# Antibody Fv variants against a DUF190 domain-containing protein

The target is a DUF190 domain-containing protein: MRGFLVIFFTQQSRRHQGKMLGDWIVDLAKEMGLRGATLSTGIEGFGHTGRLHSSHFFEFADQPTEIRMAITEDESDRLFKRLEAEDFSVFFIKTPIEMGSVGKNTNGPHSA

The starting Fv, with each chain numbered sequentially: VH: QITLKESGPTLVKPTQTLTLTCTVSGFSLKYNQIHWIRQPPGKALEWLGVIRPSGTKSYNAAFMSRLTITKDNSKNQVVLTMNNMDPVDTATYYCARLDDFHDGFAYWGQGTLVTVSS VL: DIQMTQSPSSLSASVGDRVTITCKASQDISMELAWYQQKPGKAPKLLIYDADKLATGVPDRFSGSGYGTDFTFTISSLQPEDIATYFCQQYYNLPRTFGQGTKLEIK

A model of the two together, with the target as the first chain:
Amino acid sequence: MRGFLVIFFTQQSRRHQGKMLGDWIVDLAKEMGLRGATLSTGIEGFGHTGRLHSSHFFEFADQPTEIRMAITEDESDRLFKRLEAEDFSVFFIKTPIEMGSVGKNTNGPHSA
Amino acid sequence: QITLKESGPTLVKPTQTLTLTCTVSGFSLKYNQIHWIRQPPGKALEWLGVIRPSGTKSYNAAFMSRLTITKDNSKNQVVLTMNNMDPVDTATYYCARLDDFHDGFAYWGQGTLVTVSS
Amino acid sequence: DIQMTQSPSSLSASVGDRVTITCKASQDISMELAWYQQKPGKAPKLLIYDADKLATGVPDRFSGSGYGTDFTFTISSLQPEDIATYFCQQYYNLPRTFGQGTKLEIK
Repeated sequence: MRGFLVIFFTQQSRRHQGKMLGDWIVDLAKEMGLRGATLSTGIEGFGHTGRLHSSHFFEFADQPTEIRMAITEDESDRLFKRLEAEDFSVFFIKTPIEMGSVGKNTNGPHSA
Repeated sequence: QITLKESGPTLVKPTQTLTLTCTVSGFSLKYNQIHWIRQPPGKALEWLGVIRPSGTKSYNAAFMSRLTITKDNSKNQVVLTMNNMDPVDTATYYCARLDDFHDGFAYWGQGTLVTVSS
Repeated sequence: DIQMTQSPSSLSASVGDRVTITCKASQDISMELAWYQQKPGKAPKLLIYDADKLATGVPDRFSGSGYGTDFTFTISSLQPEDIATYFCQQYYNLPRTFGQGTKLEIK
């Protein structure tokens, strides 16, 4: 099935209305009934894209955080419309993907 | 290079409608919200409102009854309209944009002084 | 609306002095606070975001601290070019609200 990989990039310390932004996004995704969202926190990083200066993620106490979602086009449209109502800015990438399940006899990984 | 620039009249008579245009460059209004802020001479900055990528708006309740923000993505323009101007509305008017990675106003226009007098 | 009370309203100091400005929010705003510098006839310039983080290109003599309601902005060694008015601003809730400013002068 076709959809989108959406990844949000932020920092562990960043908050929206007192809640950590990464947690806020995951909670929203759950509230909206999206397929799933994965929050991951890096231990350290540098040279990440999207900053005017290259070293933002090297702050000692502020670790990079990513929220990843594999979602349909309709889910993506609903998500971004909902996020636009908020008073924050978050960097994202969105890329078309093909997604599905494998196992048993229902959905094998095959070229059709 | 990200830029914002306010343009419009510098003198407005009481009761008239103010129309200001913020022209942006180096980024897209399809992906970025634009805020309007004003500063009366010698006083604190006052947040007026915001227009979002979707066109959804939020206004400061103190100005809500006479304030309209609109945009045209293809012209890179955001328009502030403020009805029933009064001498207390004399201020420098700014448009501003958030940073890509945090919620501080990282980018400001130069501002335009609007004087309201007879 | 969240009120931002800034003190002092004006301050005079010598080159090399440590300067401290405070900002108090009328409610808990976590760390969702910025500091700006504004020179006469110019737009505000962002110095500090998220209470304690330096904006891009800002000298490290500028710093911020605080959480909740009480916030502090510091210039560790005042320079002649730091003559300006300084504002705090909260972005916890809309409307975004600003402190009334602290006018900093060199004596």

All structures and binding effects here are model predictions, and experiments might show something different.

## Trial 1: heavy R52E

Heavy Arg52, in CDR-H2, hydrogen-bonds to the backbone of target Glu84 and rests against target Ala85. The mutation reverses its charge.

The bottom line on R52E is poorer predicted binding, so the starting design remains the current lead. The variant cannot be placed reliably on the target. Glutamate cannot donate the original hydrogen bond, and the acidic target residues Glu84, Glu86 and Asp87 probably repel it.

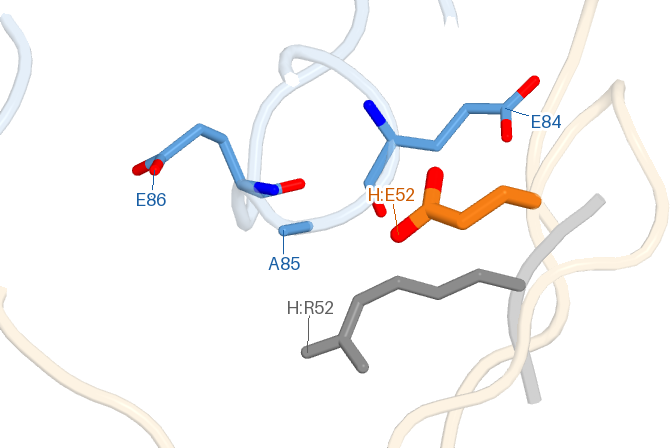
Heavy R52E beside target Glu84, Ala85 and Glu86, with the old side chain gray, the new one orange and target residues blue. In every panel, a dashed line is a polar contact in that particular model; the text counts only contacts that most of the models share.

## Trial 2: heavy L98Y + light K53R

Heavy Leu98, in CDR-H3, lies against target Ser89. Light Lys53, in CDR-L2, hydrogen-bonds to target Ser13 and touches target Asp62.

Modelled against the target, this variant shows a loss in affinity and is dropped. No dependable pose emerges. Both replacements are larger, so crowding is plausible, but their effects cannot be separated.

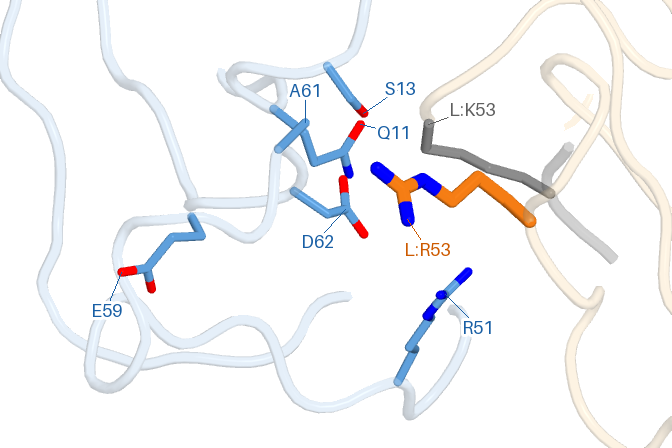
Light K53R with nearby target residues, including Ser13 and Asp62.

## Trial 3: heavy D103L + light Y49G + light T56N

Heavy Asp103, in CDR-H3, forms a salt bridge with target Arg14, contacts target Phe88 and hydrogen-bonds to the backbone of target Ser89. Light Tyr49, in the framework, has no stable contact, and light Thr56, in CDR-L2, grazes target Arg51.

Predicted binding goes down, and none of the three is kept. The binding geometry is uncertain. Losing the aspartate's polar contacts is the likeliest cause, although the light-chain mutations may contribute.

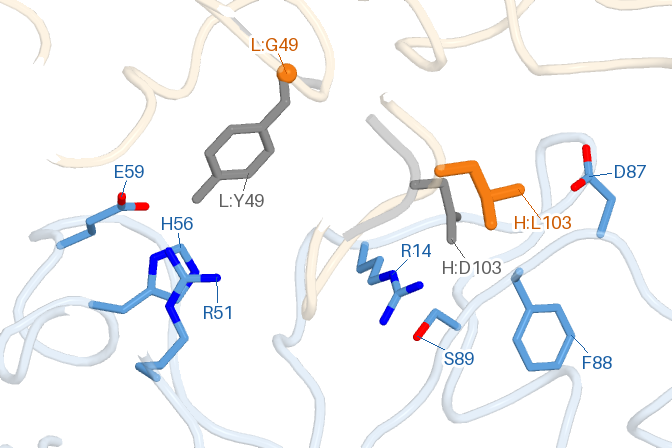
Heavy D103L and light Y49G laid onto the earlier design's pose, with target residues including Arg14, Arg51, Phe88 and Ser89.

## Trial 4: heavy S58K

Heavy Ser58, in CDR-H2, makes no consistent contact with the target. Lysine adds length and a positive charge.

The binder with S58K is expected to bind more avidly than the current lead, and replaces it. Heavy Lys58 also lacks a steady partner, although heavy Leu98 now touches target Phe88. The contacts do not clearly explain the gain; longer-range attraction to the target's acidic patch is one possibility.

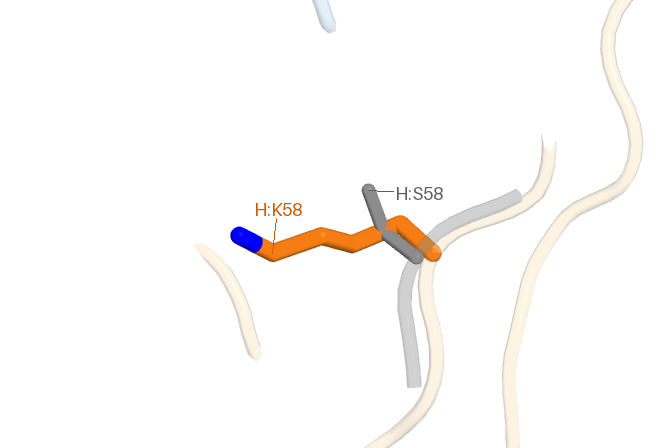
Heavy S58K, with no target residue close enough to be drawn.

## Trial 5: heavy D99H

Heavy Asp99, in CDR-H3, hydrogen-bonds through its backbone to target Ser89.

The verdict on D99H is that predicted binding is essentially unaffected, so aspartate stays. Histidine makes the same bond, which presumably depends little on the side chain.

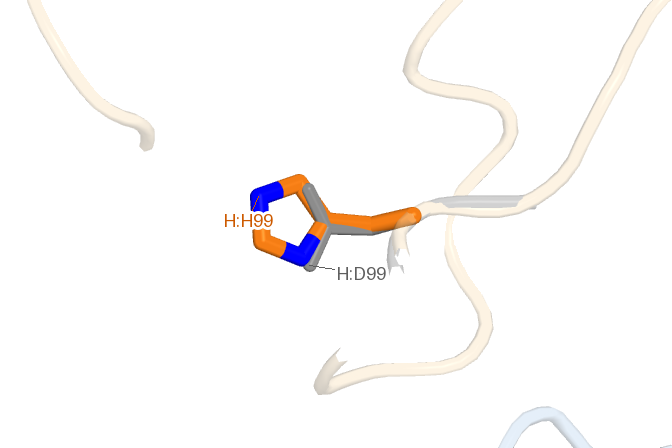
Heavy D99H, with no target residue near enough to show.

## Trial 6: heavy K30H + heavy S54Y + light N93Q

Heavy Lys30, in CDR-H1, has no regular target partner. Heavy Ser54, in CDR-H2, hydrogen-bonds to target Glu84 through both backbone and side chain. Light Asn93, in CDR-L3, hydrogen-bonds to target Gln17.

This variant shows a large gain in computed affinity and becomes the current lead. Heavy Tyr54 keeps the backbone bond and lies across Phe80, Lys81 and Glu84 of the target helix, while heavy His30 and light Gln93 make no lasting contacts. Heavy Gln33 and Arg52 gain bonds to the target backbone at Phe88 and Glu86, respectively. Heavy Arg52 also shifts its packing from target Ala85 to Glu84, and heavy Leu98 leaves target Phe88. Covering the helix is a plausible source of the gain, but no mutation is tested alone.

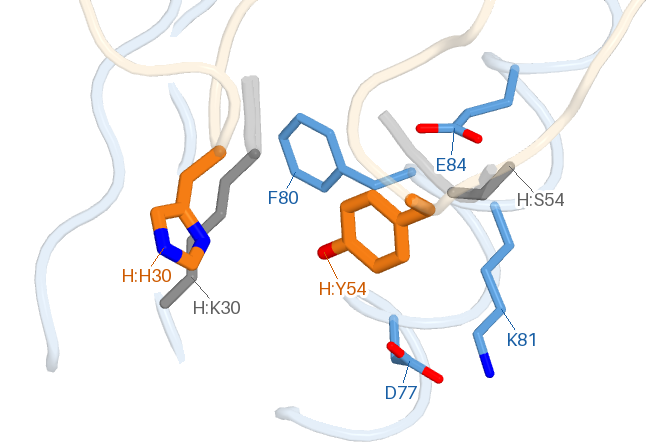
Heavy S54Y and K30H with target Asp77, Phe80, Lys81 and Glu84.

## Trial 7: heavy R52F + light R96K

Heavy Arg52 now bonds to the backbones of target Glu84 and Glu86 and leans on the former. Both it and light Arg96, in CDR-L3, form salt bridges with target Asp87.

With these mutations, predicted binding falls sharply, and the current lead stands. Light Lys96 preserves its salt bridge, but heavy Phe52 retains only the packing against target Glu84. Heavy Lys58 gains a bond to the backbone of target Ala85. The polar contacts lost at heavy 52 seem the likelier cause.

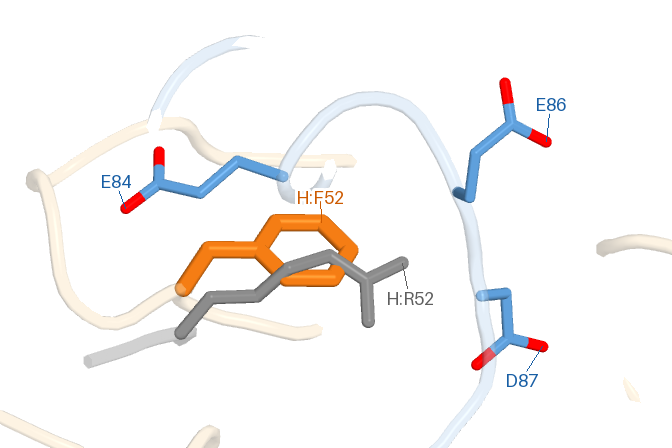
Heavy R52F with target Glu84, Glu86 and Asp87.

## Trial 8: heavy R52Y + heavy T56H

Tyrosine replaces heavy Arg52, with its backbone bonds and salt bridge. Histidine replaces heavy Thr56, a CDR-H2 neighbour that touches target Glu84 and bonds to it through both backbone and side chain.

The binder is predicted to bind far less avidly than the current lead and is set aside. It has no trustworthy pose, but both mutations plausibly disturb the hydrogen bonds around target Glu84.

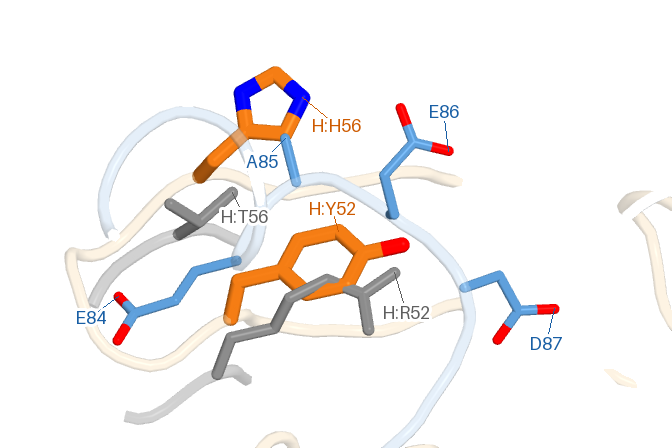
Heavy R52Y and T56H with target Glu84, Ala85, Glu86 and Asp87.

## Trial 9: heavy Y54F

Heavy Tyr54 covers target Phe80, Lys81 and Glu84. The mutation removes only its hydroxyl group.

The result for Y54F is poorer predicted binding, so tyrosine stays. Phenylalanine keeps the backbone bond and the contacts with target Phe80 and Glu84, but loses target Lys81. This suggests that reaching all three helix residues matters.

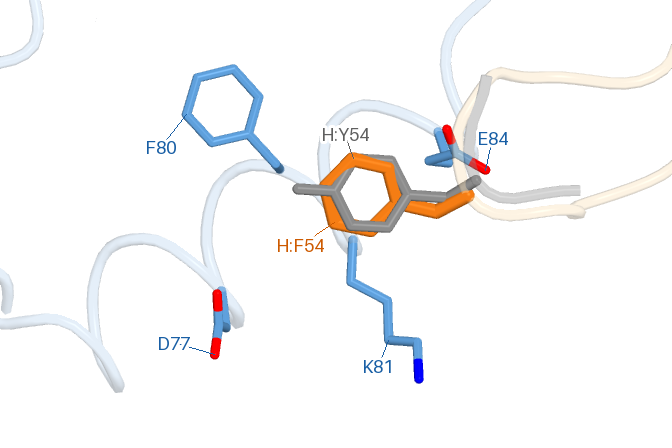
Heavy Y54F with target Asp77, Phe80, Lys81 and Glu84.

## Trial 10: heavy R52K + heavy Y54L

Heavy Arg52, which engages target Glu84, Glu86 and Asp87, becomes a shorter cation. Heavy Tyr54, on the target helix, becomes aliphatic.

Modelled against the target, the variant gains affinity and becomes the current lead. Heavy Lys52 keeps both backbone bonds without the salt bridge to target Asp87. Heavy Leu54 touches all three helix residues, and heavy Thr56 gains a hydrogen bond to target Lys81. Neither mutation can take sole credit, but that salt bridge and the aromatic ring both appear dispensable.

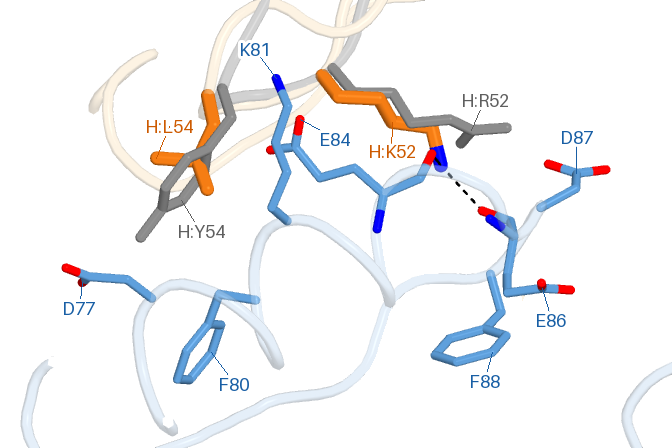
Heavy Y54L and R52K with target residues including Phe80, Lys81, Glu84, Glu86 and Asp87.

## Trial 11: light S30D

Light Ser30, in CDR-L1, only brushes target Arg15 and Gly18. Aspartate places a negative charge beside that arginine.

Predicted binding drops steeply with S30D, and serine is retained. Light Asp30 contacts both residues and forms a salt bridge with target Arg15, while the backbone of light Leu54 gains a bond to target Arg51. However, light Met31 loses target Arg14, and light Glu32 loses both its contact with target Arg15 and its bond to the backbone of target Gly18. The new ion pair apparently costs more in neighbouring contacts than it supplies.

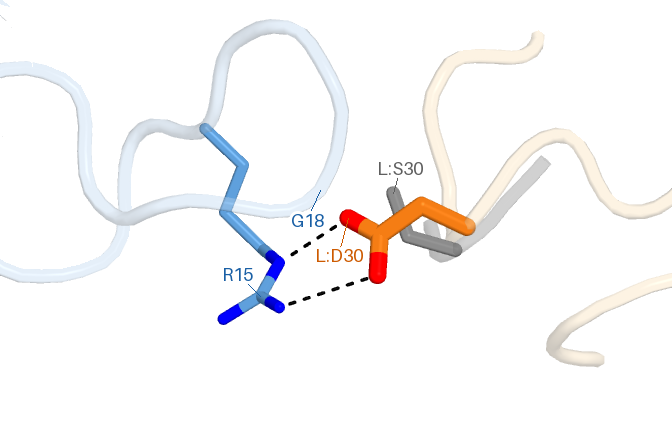
Light S30D with target Arg15 and Gly18.

## Trial 12: heavy L54D

Heavy Leu54 sits against target Phe80, Lys81 and Glu84. Aspartate is similarly branched but charged.

The binder with L54D is expected to bind much less avidly than the current lead and is discarded. Its placement is unresolved. A carboxylate probably fares badly against the nonpolar ring of target Phe80 and the like charge of target Glu84.

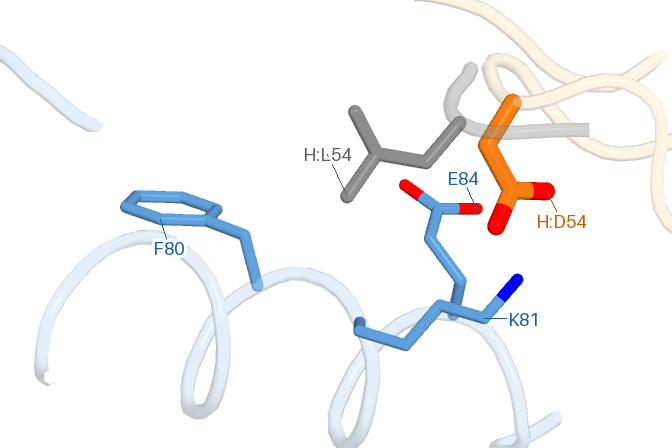
Heavy L54D with target Phe80, Lys81 and Glu84.

## Trial 13: heavy L54F + light S30D

This trial changes both heavy Leu54, which spans the three target helix residues, and light Ser30, which skims target Arg15 and Gly18.

The bottom line is much poorer predicted binding, and neither mutation is kept. Heavy Phe54 again misses target Lys81, and heavy Thr56 loses its bond to that residue. Light Asp30 again pairs with target Arg15, while light Met31 and Glu32 lose target Arg14 and Arg15, respectively. Light Tyr92 gains a backbone bond to target Gln17. Both sites repeat earlier contact losses, so both may contribute.

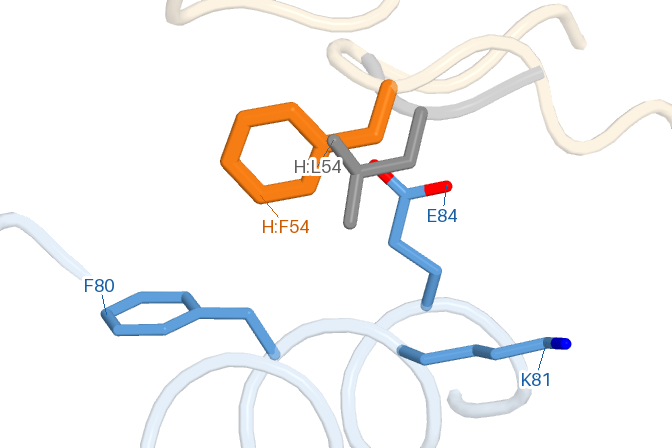
Heavy L54F with target Phe80, Lys81 and Glu84.

## Trial 14: light L54F

Leu54 of the light chain, in CDR-L2, has no persistent target contact.

This variant shows about the same computed affinity and is not adopted. Light Phe54 reaches target Arg51, but this apparently peripheral contact seems to add little.

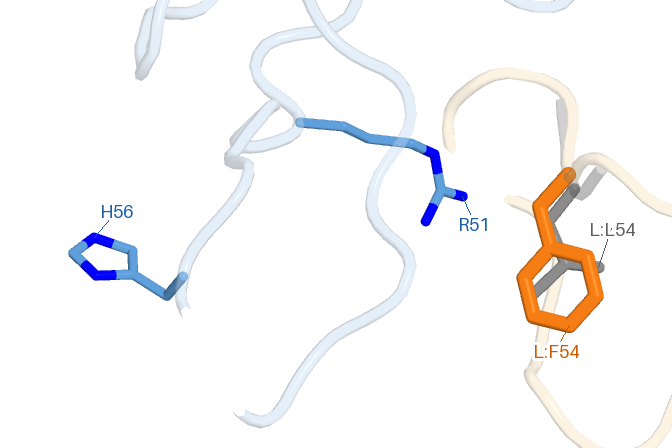
Light L54F with target Arg51 and His56.

## Trial 15: light S30P + light L94I

Light Ser30 faintly touches target Arg15 and Gly18, while light Leu94, in CDR-L3, rests on target Asp87.

Predicted binding goes far down, leaving the current lead in place. Light Ile94 keeps its contact, and light Pro30 only grazes target Gly18. Light Glu32 loses its packing against target Arg15 and His16, and heavy Gln33 loses its bond to target Phe88. Proline may distort CDR-L1, although an effect of isoleucine cannot be excluded.

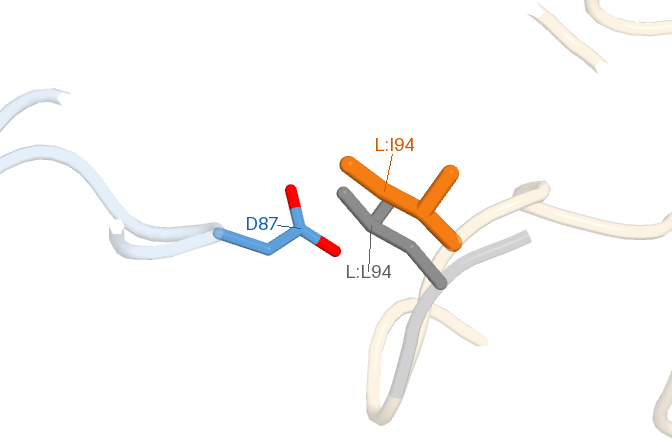
Light L94I with target Asp87.

## Trial 16: heavy D100L + light S30L

Heavy Asp100, in CDR-H3, makes marginal contact with target His48, Thr49 and Phe91, as light Ser30 does with target Arg15 and Gly18.

The binder with both leucines is predicted to bind far less avidly than the current lead and is dropped. Heavy Leu100 settles against target Phe91, light Leu30 brushes target Arg15, and the Fv shifts on the target. Heavy Gln33 and Asp103 lose target Phe88, and the latter's hydrogen bond moves from the backbone of target Ser89 to its side chain. Heavy Leu54 and Lys58 gain bonds to target Lys81 and Ala85, respectively. The shift may explain the loss, and either mutation could cause it.

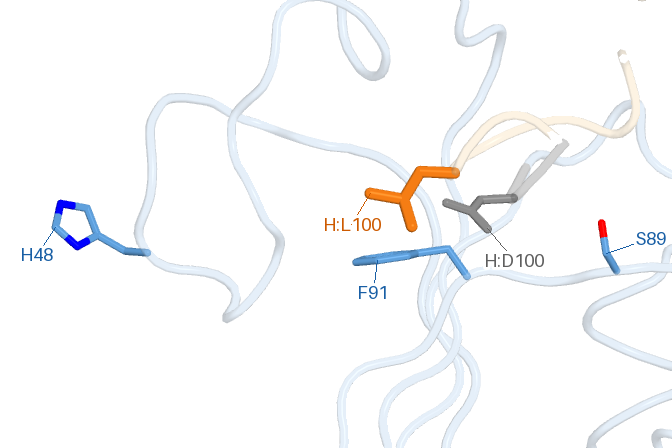
Heavy D100L with target His48, Ser89 and Phe91.

## Trial 17: light Y49F

Light Tyr49, a framework residue without a stable target partner, loses its hydroxyl group.

The verdict on Y49F is essentially unchanged predicted binding, so tyrosine stays. Phenylalanine makes no steady contact either, suggesting that the hydroxyl matters little to the interface.

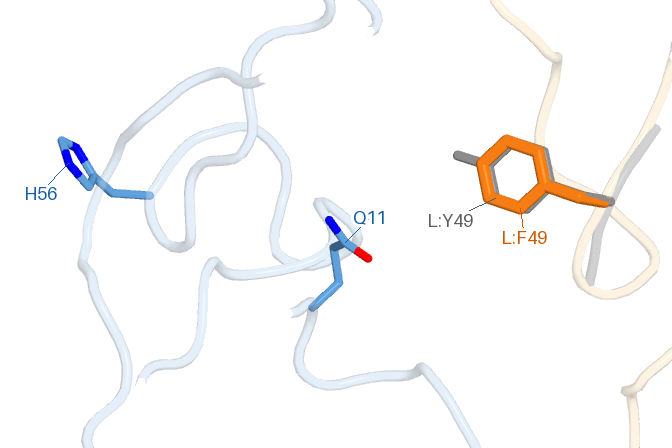
Light Y49F with target Gln11 and His56.

## Heavy K30H + R52K + S54L + S58K, with light N93Q

The best design overall comes from trial 10. Its interface is modelled with confidence, and it is predicted to bind far better than the starting Fv.

Its sequence is: VH: QITLKESGPTLVKPTQTLTLTCTVSGFSLHYNQIHWIRQPPGKALEWLGVIKPLGTKKYNAAFMSRLTITKDNSKNQVVLTMNNMDPVDTATYYCARLDDFHDGFAYWGQGTLVTVSS VL: DIQMTQSPSSLSASVGDRVTITCKASQDISMELAWYQQKPGKAPKLLIYDADKLATGVPDRFSGSGYGTDFTFTISSLQPEDIATYFCQQYYQLPRTFGQGTKLEIK

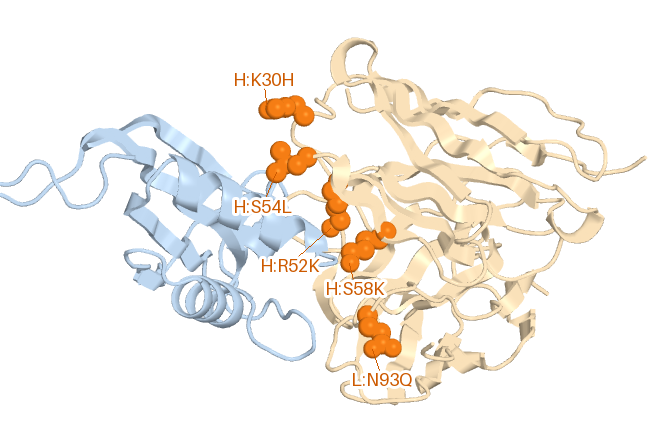
The whole final complex, with the target pale blue, the binder pale orange and side chains that differ from the start as orange spheres.

## What the target wants from a binder

Along the target helix and its adjoining acidic loop, the predictions favor a positively charged hydrogen-bond donor at heavy 52. At heavy 54 they favor leucine or tyrosine, which reach target Phe80, Lys81 and Glu84 together. Heavy Thr56 adds hydrogen bonds to the helix, and lysine is preferred to serine at heavy 58, where it touches target Ala85 in the final model.

Elsewhere, the favored design keeps two salt bridges: heavy Asp103 with target Arg14, and light Arg96 with target Asp87. Heavy Gln33 bonds to the backbone of target Phe88, while nonpolar heavy Leu98, heavy Phe101 and light Leu94 cover target Ser89, Phe91 and Asp87, respectively. Light Met31 and Glu32 hold the target loop from Arg14 to Gly18. Beside them, serine is favored at light 30, since every variant that replaces it fares far worse, although only aspartate is tested alone.

The predictions argue against glutamate and probably aromatic rings at heavy 52, against aspartate or phenylalanine at heavy 54, and against adding a contact at the expense of those its neighbours already make.